Student: The target is F420H2 dehydrogenase from Methanosarcinaceae, with this sequence: MADCDLCGIALPTLVPVKVYKPKYAHSYPQGMWQGLCELCVSAAIRTKEEQTRTGSCGTAGTCQLCSSIERLYGVHISRPSFSQGEEKDTVYLCSRCLNSISDAKGEWDRDKAEHSHEHITRGHTVH

The starting nanobody, numbered sequentially along its chain, is: QVQLVESGGGLVQAGGSLRLSCAASGSTSGISTRGWYRQAPGKERELVAAISRSGTTNYADSVKGRFTISRDNAKNTVYLQMNSLKPEDTAVYYCNFERAYSGPSGVEAITYWGKGTPVTVSS

This is the structural model for those sequences.
Amino acid sequence: MADCDLCGIALPTLVPVKVYKPKYAHSYPQGMWQGLCELCVSAAIRTKEEQTRTGSCGTAGTCQLCSSIERLYGVHISRPSFSQGEEKDTVYLCSRCLNSISDAKGEWDRDKAEHSHEHITRGHTVH
Amino acid sequence: QVQLVESGGGLVQAGGSLRLSCAASGSTSGISTRGWYRQAPGKERELVAAISRSGTTNYADSVKGRFTISRDNAKNTVYLQMNSLKPEDTAVYYCNFERAYSGPSGVEAITYWGKGTPVTVSS
């Protein structure tokens, strides 16, 4: 079980997303792997699609995934809530991170399709 | 297991071209990236170019417009086309493959490296 890096929900499986972090670019020039739940991935993609359609220029600030100072776009997520089971929130991400999440979704969907045509034990025996 | 074998390195005059190849044995499926790094004597290894399984590319600023990374999935091979070569491009070039997966403690990655292929660009 590991926490989604946006909403904090603990899940056995998270979508791998490679996130470029300027502070760590010397050691990690391609970025660092993060884990996001499928719901946060879907929410980020909706925000990316809306931004592309409307041409919105976003709001200046610190990206909540890569920590760079950029133009940011609101991603509507649900967090685990002690009292209500879930709580709505908005996280602000830059376009580079939205693009990375979109790429990760594409790879994730391809990987799931490939596993649906392969024996499941192959994936489970990689430990 | 994935094993990576580079080829195509050698000596070339400045302004010339080389094409490096990186053949992989074993499965390179999954959520992954493949890339080329280089290391000149006395310097740190640096990223040259990378390509994701979906085809998204990334290049070091020093090689943009001159180098092109590509892949041939049928041959399980990644290429680096190097044009307009400069003496500063002299290095050992390494290909890599990095696969990510979701493990018990979160997202993890395994990285595989080739042995390298030397490239020398004479002035």

How does it sit?

Tutor: Every structure and outcome here is a computed prediction, untested by experiment. The binder's I31 in CDR1 and A100 and V107 in CDR3 gather around the target's P16 and W33, while its E98 pairs with target K18. CDR3 also reaches the target's M1, T13 and L14. CDR2 faces a charged target helix carrying D103, E107, R110 and E114, and the framework meets the target's H26, P29 and Q30.

Student: What does the first step, S32G in CDR1, do?

Tutor: It is predicted to improve binding, and becomes the parent, the design we build on. Serine grazes the target's E107, whereas glycine grazes its W33, and binder A100 loses touch with target P16. These contacts don't explain the gain, though glycine may let the loop settle more comfortably.

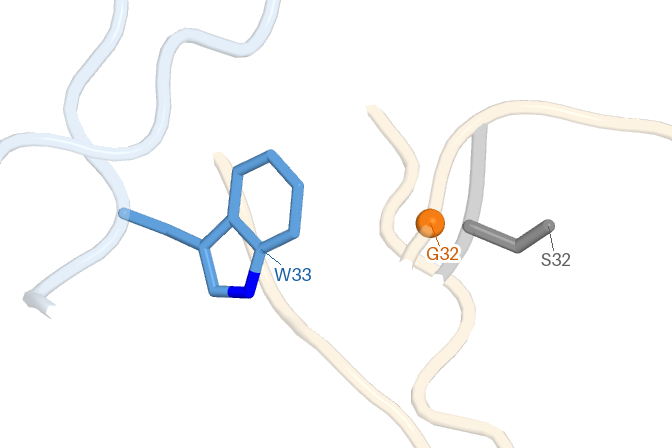
S32G beside target W33, with the old side chain gray, the new one orange and target residues blue. These views use one predicted model apiece and draw its polar contacts as dashes; only those that persist from model to model count as bonds in the text.

Student: How about A100E with Y101K in CDR3?

Tutor: The pair ranks far lower, and no reliable binding arrangement emerges. In the parent, A100 rests against the target's W33 and Y101 makes no lasting contact. A charge may be unwelcome beside that ring, but either mutation could be responsible.

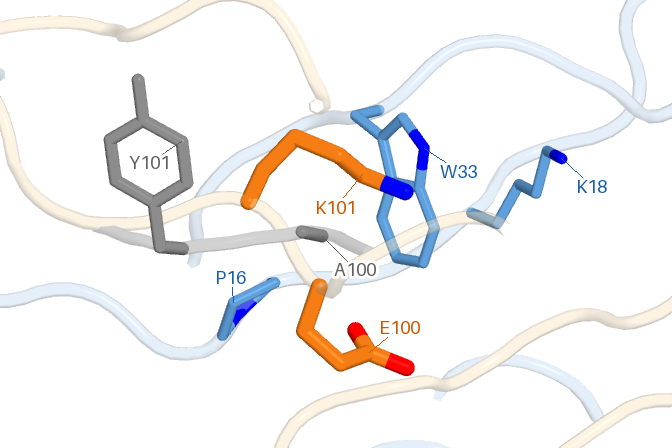
A100E and Y101K laid onto the parent's pose, near target P16, K18 and W33.

Student: And G32V in CDR1 with P104E in CDR3?

Tutor: Predicted binding suffers badly. E104 keeps proline's backbone hydrogen bond to target M1. V32 presses against the target's W33 and E107, and some new contacts form elsewhere, but binder I31 loses both those partners and P16. Valine may crowd out its neighbour, although it isn't tested alone.

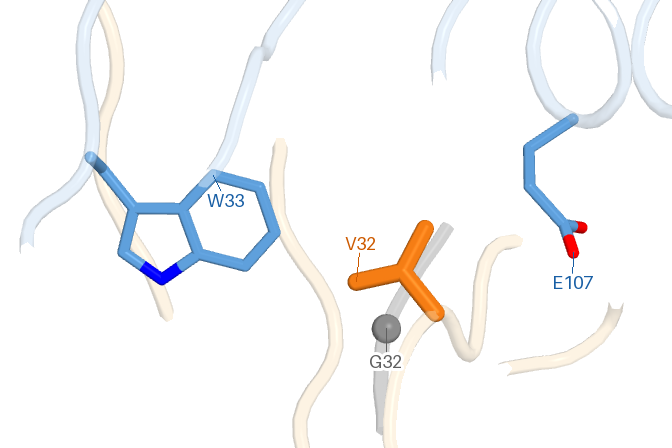
G32V with target W33 and E107.

Student: What about N96L, P104V, G106N and Y112N, all in CDR3?

Tutor: This variant ranks much lower and cannot be placed with confidence. In the parent, N96 and G106 skim the target's Q30 and A2, P104 bonds to its M1 through the backbone, and Y112 has no stable partner. Replacing both a proline and a glycine could reshape the loop, but no single cause stands out.

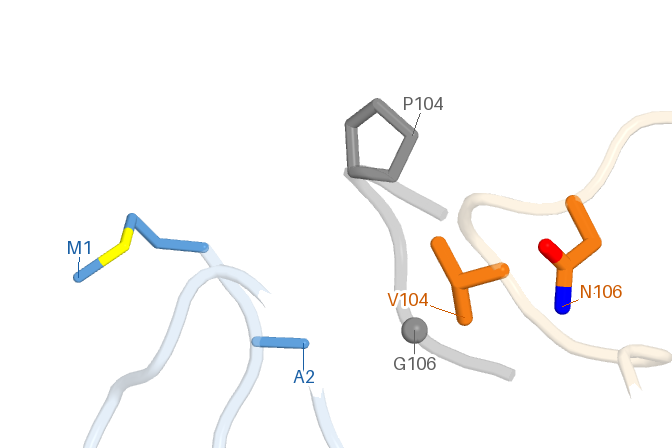
P104V and G106N laid onto the parent's pose, near target M1 and A2.

Student: What happens with A50Y in CDR2?

Tutor: The ranking is essentially unchanged, so the parent stays. Tyrosine lies against the target's Q30 as alanine does, while binder T56 loses its hydrogen bond to target D103. There seems to be room for a ring, without a clear benefit.

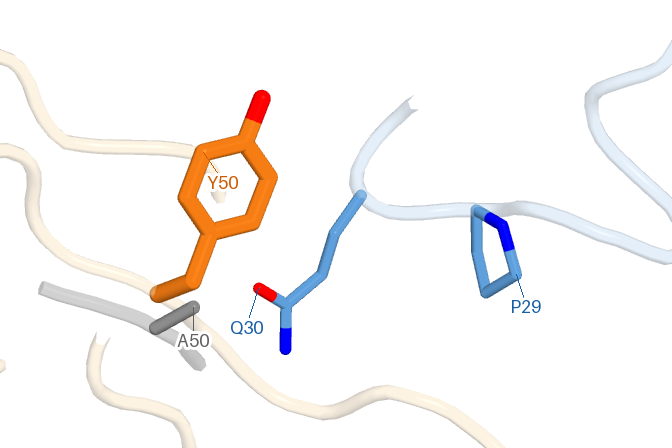
A50Y with target P29 and Q30.

Student: Suppose A50Y comes with S102N in CDR3?

Tutor: Together they rank higher and form the new parent. Like serine, N102 touches the target's T13 and hydrogen-bonds to its L14 backbone. Binder A100 regains target P16, binder V107 trades target W33 for G35, and the bonds to target M1 and D103 disappear. Since A50Y alone is neutral, asparagine appears to help in this pairing, perhaps by resettling CDR3.

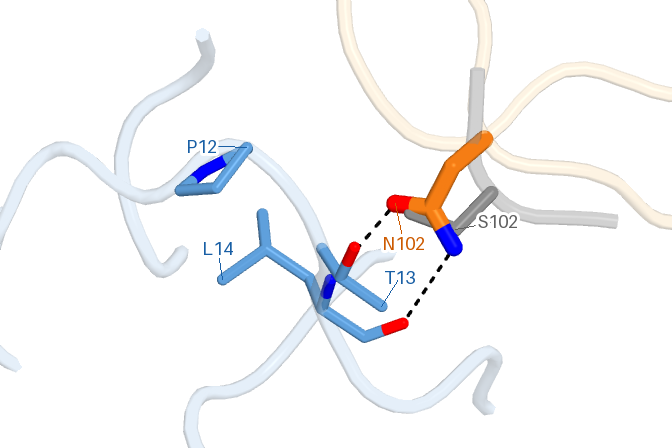
S102N with target P12, T13 and L14.

Student: Next are S52T and T56R in CDR2.

Tutor: Predicted binding is about the same, and neither is kept. T52 retains serine's hydrogen bond to target E107 and adds some packing. R56 forms a salt bridge with target D103, which threonine only brushes. The charges match, but an exposed salt bridge competes with water and may yield little.

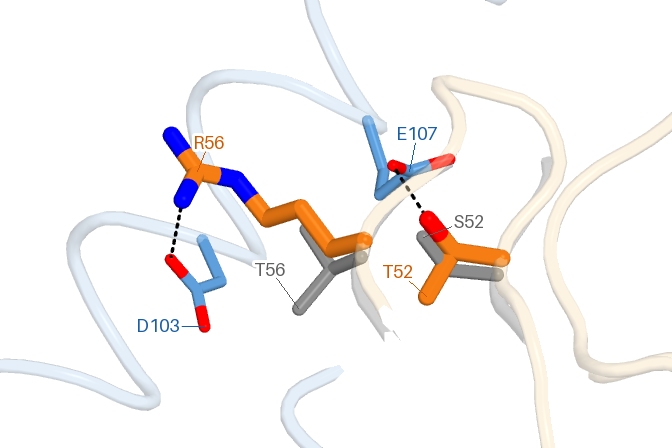
S52T and T56R with target D103 and E107.

Student: What if T56R joins S29I in CDR1, and N102Q and T111S in CDR3?

Tutor: That combination is predicted to improve binding and takes over as parent. R56 again pairs with target D103. I29 just reaches target E114, where serine had no regular partner. Q102 preserves the contacts with target T13 and L14, and position 111 stays off the interface. The salt bridge may contribute, but the credit belongs to the group.

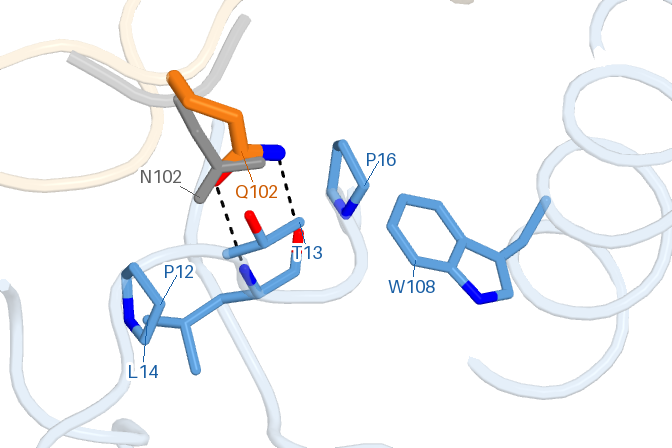
N102Q with target P12, T13, L14, P16 and W108.

Student: How do S27A, I29V and I31V in CDR1 fare with S54T in CDR2?

Tutor: They rank far below the parent. Position 27 remains unengaged, and V29 skims the target's D111 and E118 instead of E114. V31 keeps isoleucine's contacts with target P16, W33 and E107, exchanging D111 for W108. T54 still bonds to target E107 but loses serine's bond to R110. That loss, or a looser fit from the shorter valine at 31, might matter.

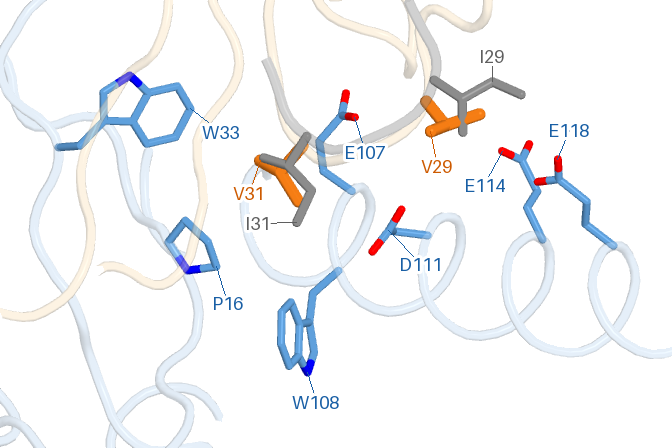
I31V and I29V with target P16, W33, E107, W108, D111, E114 and E118.

Student: And S27F by itself?

Tutor: It is predicted to impair binding severely. Neither serine nor phenylalanine holds a contact with the target. Yet binder E44 loses its hydrogen bond to target H26, and binder S54 its bonds to target E107, while binder N96 gains one to target Q30. The bulky ring may disturb CDR1 and shift the whole nanobody.

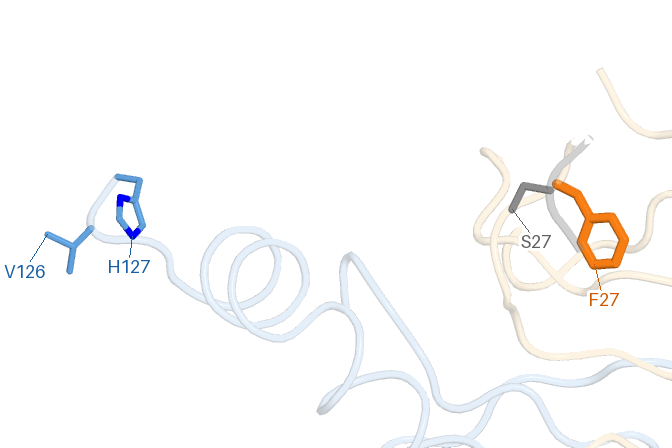
S27F with target V126 and H127.

Student: What about S54P in CDR2 with A109S in CDR3?

Tutor: The ranking drops sharply. S109 meets target W33 as alanine does. P54, however, merely leans on target E107, whereas serine hydrogen-bonds to both E107 and R110. Binder S52 also lets go of E107. Proline has neither a hydroxyl nor a backbone NH to donate, making it the likelier cause.

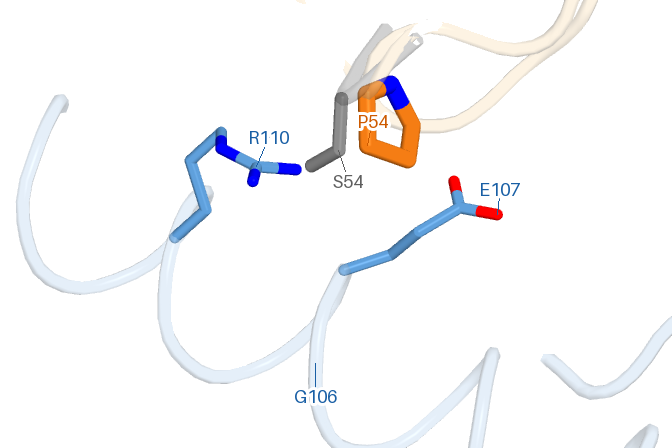
S54P with target G106, E107 and R110.

Student: What comes of I29F, Y50A, R56T and Q102S, across all three loops?

Tutor: They are predicted to impair binding greatly. F29 grazes target E114 much as isoleucine does, and the others restore starting residues. A50 and S102 keep their partners, while T56 replaces the salt bridge to target D103 with a hydrogen bond. Binder V107 loses target G35, though the bond to target M1 returns. Undoing earlier gains may explain this, but phenylalanine could share the blame.

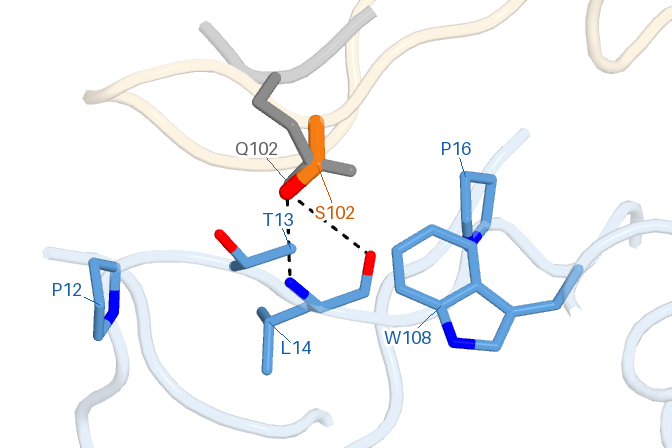
Q102S with target P12, T13, L14, P16 and W108.

Student: And I29K and Y50V, together with E98F and V107G in CDR3?

Tutor: These rank far lower, and the docking is too uncertain to read. E98F removes the acid that pairs with target K18 and hydrogen-bonds to W33. V107G removes a side chain nestled against the target's P16, W33, Q34 and G35. Either could be costly, as could the changes facing target E114 and Q30.

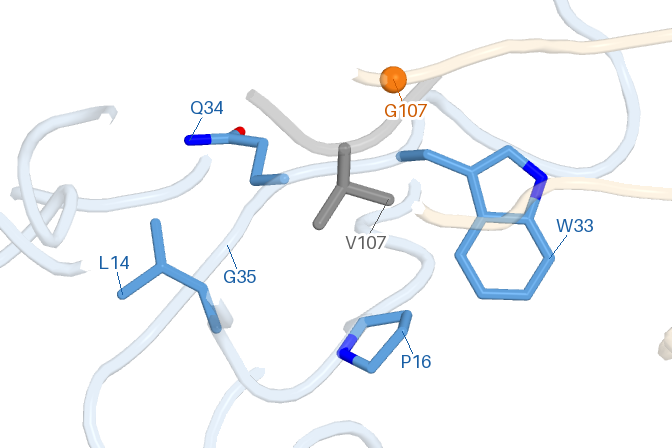
V107G laid onto the parent's pose, near target L14, P16, W33, Q34 and G35.

Student: What does Y50S do alone?

Tutor: It causes a large fall in predicted binding. Serine hydrogen-bonds to target Q30 where tyrosine packed against it, and binder T33 loses its bonds to target K18 and Q30. Alanine matched tyrosine in an earlier parent, so size may not be the whole story. A small polar group here may upset the neighbouring hydrogen bonds.

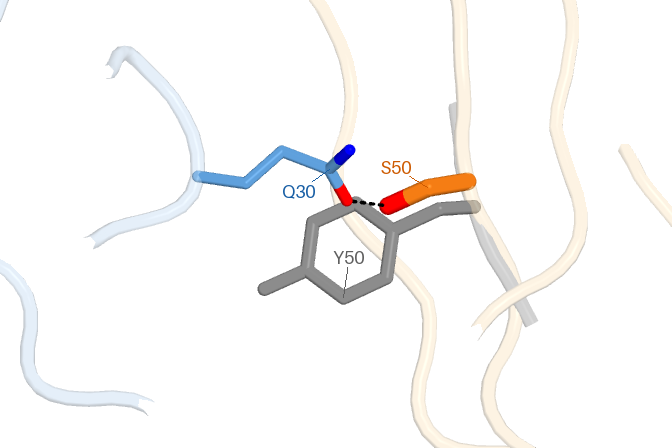
Y50S with target Q30.

Student: How about S27E, R53Y, S54D and N96D?

Tutor: This set ranks much lower. In CDR2, R53 had a salt bridge to target E114, despite sitting near the positive R110. Y53 instead lies among the target's W33, D103, A104 and E107 and bonds to its P16 backbone, suggesting a shifted pose. D54 gives up serine's hydrogen bonds and sits by target D103, acid against acid, which probably repels. E27 stays unengaged, and D96 still skims target Q30.

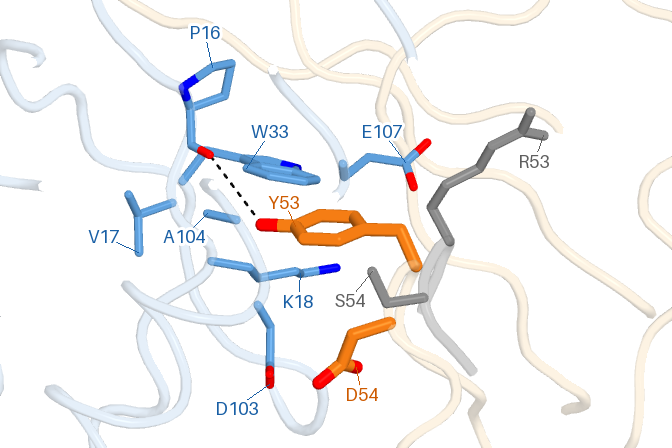
R53Y and S54D, with the old binder laid onto the new pose, near target P16, V17, K18, W33, D103, A104 and E107.

Student: And Y50L with R56I in CDR2?

Tutor: Predicted binding is far poorer, with no dependable placement. The parent's ring against target Q30 and its salt bridge to target D103 are both removed. Isoleucine offers an acid no polar partner, but its effect can't be separated from leucine's.

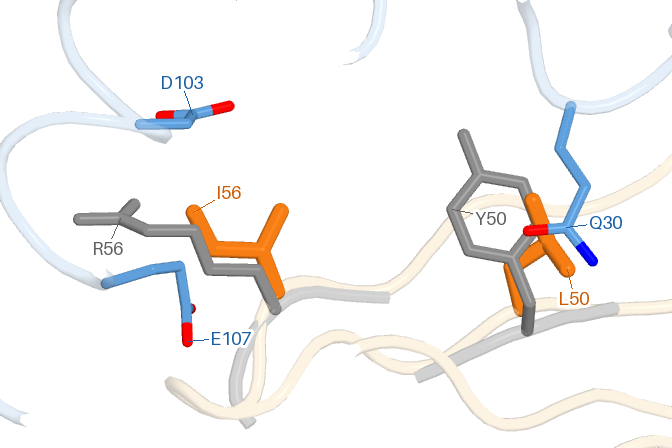
R56I and Y50L laid onto the parent's pose, near target Q30, D103 and E107.

Student: What about G30Y in CDR1?

Tutor: It falls well below the parent, a large drop. Glycine brushes target D111, tyrosine adds only a light touch on target H115, and binder A109 loses target W33. The loop may need glycine's flexibility or small size.

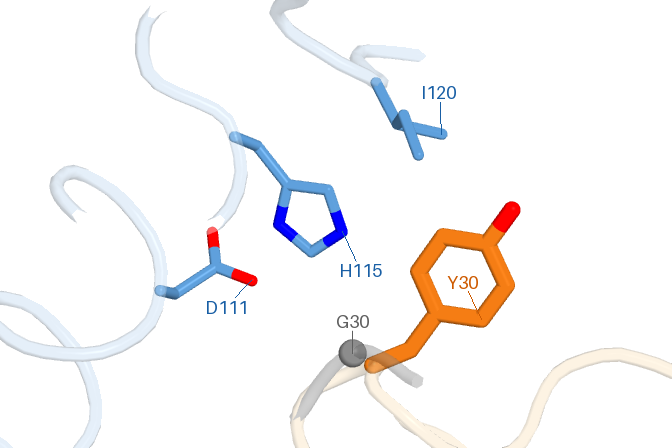
G30Y with target D111, H115 and I120.

Student: And I31T in CDR1 with Y50N in CDR2?

Tutor: They are predicted to impair binding heavily. Isoleucine spans the target's P16, W33, E107 and D111, but threonine keeps only W33. N50 touches and hydrogen-bonds to target Q30, while binder T33 loses its bond there, echoing Y50S. Binder S52 and S54 lose hydrogen bonds to target E107, although binder R53 gains a salt bridge to it. Both mutations plausibly hurt.

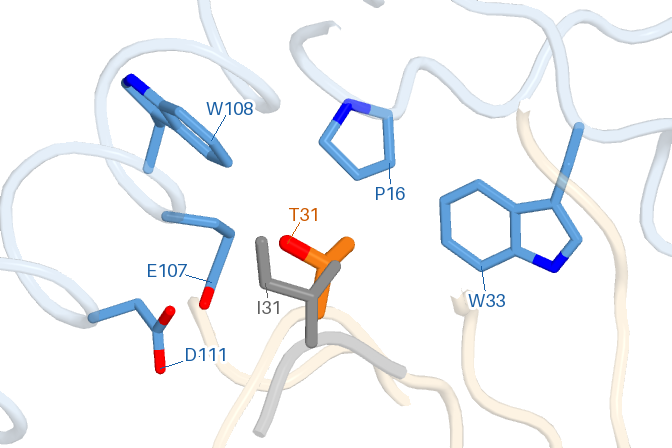
I31T with target P16, W33, E107, W108 and D111.

Student: Which design is best overall?

Tutor: The one from step eight, carrying S29I, S32G, A50Y, T56R, S102Q and T111S. It ranks far higher than the start, with a confidently predicted interface: QVQLVESGGGLVQAGGSLRLSCAASGSTIGIGTRGWYRQAPGKERELVAYISRSGRTNYADSVKGRFTISRDNAKNTVYLQMNSLKPEDTAVYYCNFERAYQGPSGVEAISYWGKGTPVTVSS

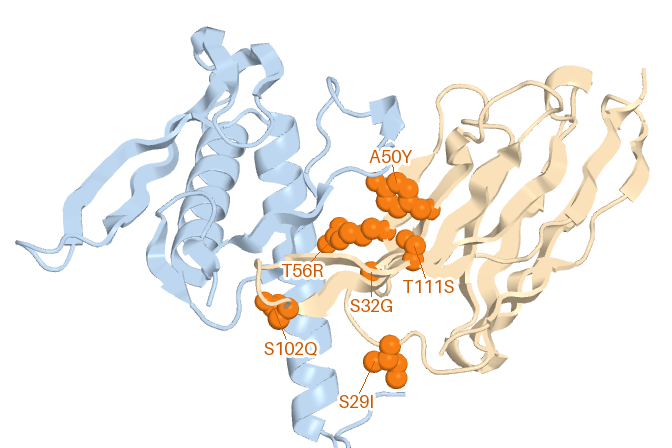
The final complex, with the target pale blue, the binder pale orange and side chains that differ from the start as orange spheres.

Student: So what does this target want from a binder?

Tutor: The predictions favor nonpolar cover around the target's P16 and W33, supplied by binder I31, A100, V107 and A109, with E98 alongside to pair with target K18. On the charged helix, they favor small hydrogen-bond donors at binder 52 and 54 for target E107, and arginines at 53 and 56 for target E114 and D103. Near target Q30, they favor tyrosine at binder 50, with the hydrogen bonds from binder T33 and Y37 intact. An amide side chain at binder 102 suits target T13 and L14, and glycine suits binder 30 and 32.

They argue against bulky rings at binder 27 or 30 and serine at 50. Less certainly, since these come in combinations, avoid a shorter side chain at 31, proline or an acid at 54, a charge at 100, and stripping away E98 or V107. A new contact seems to be worth little when it displaces the ones around it.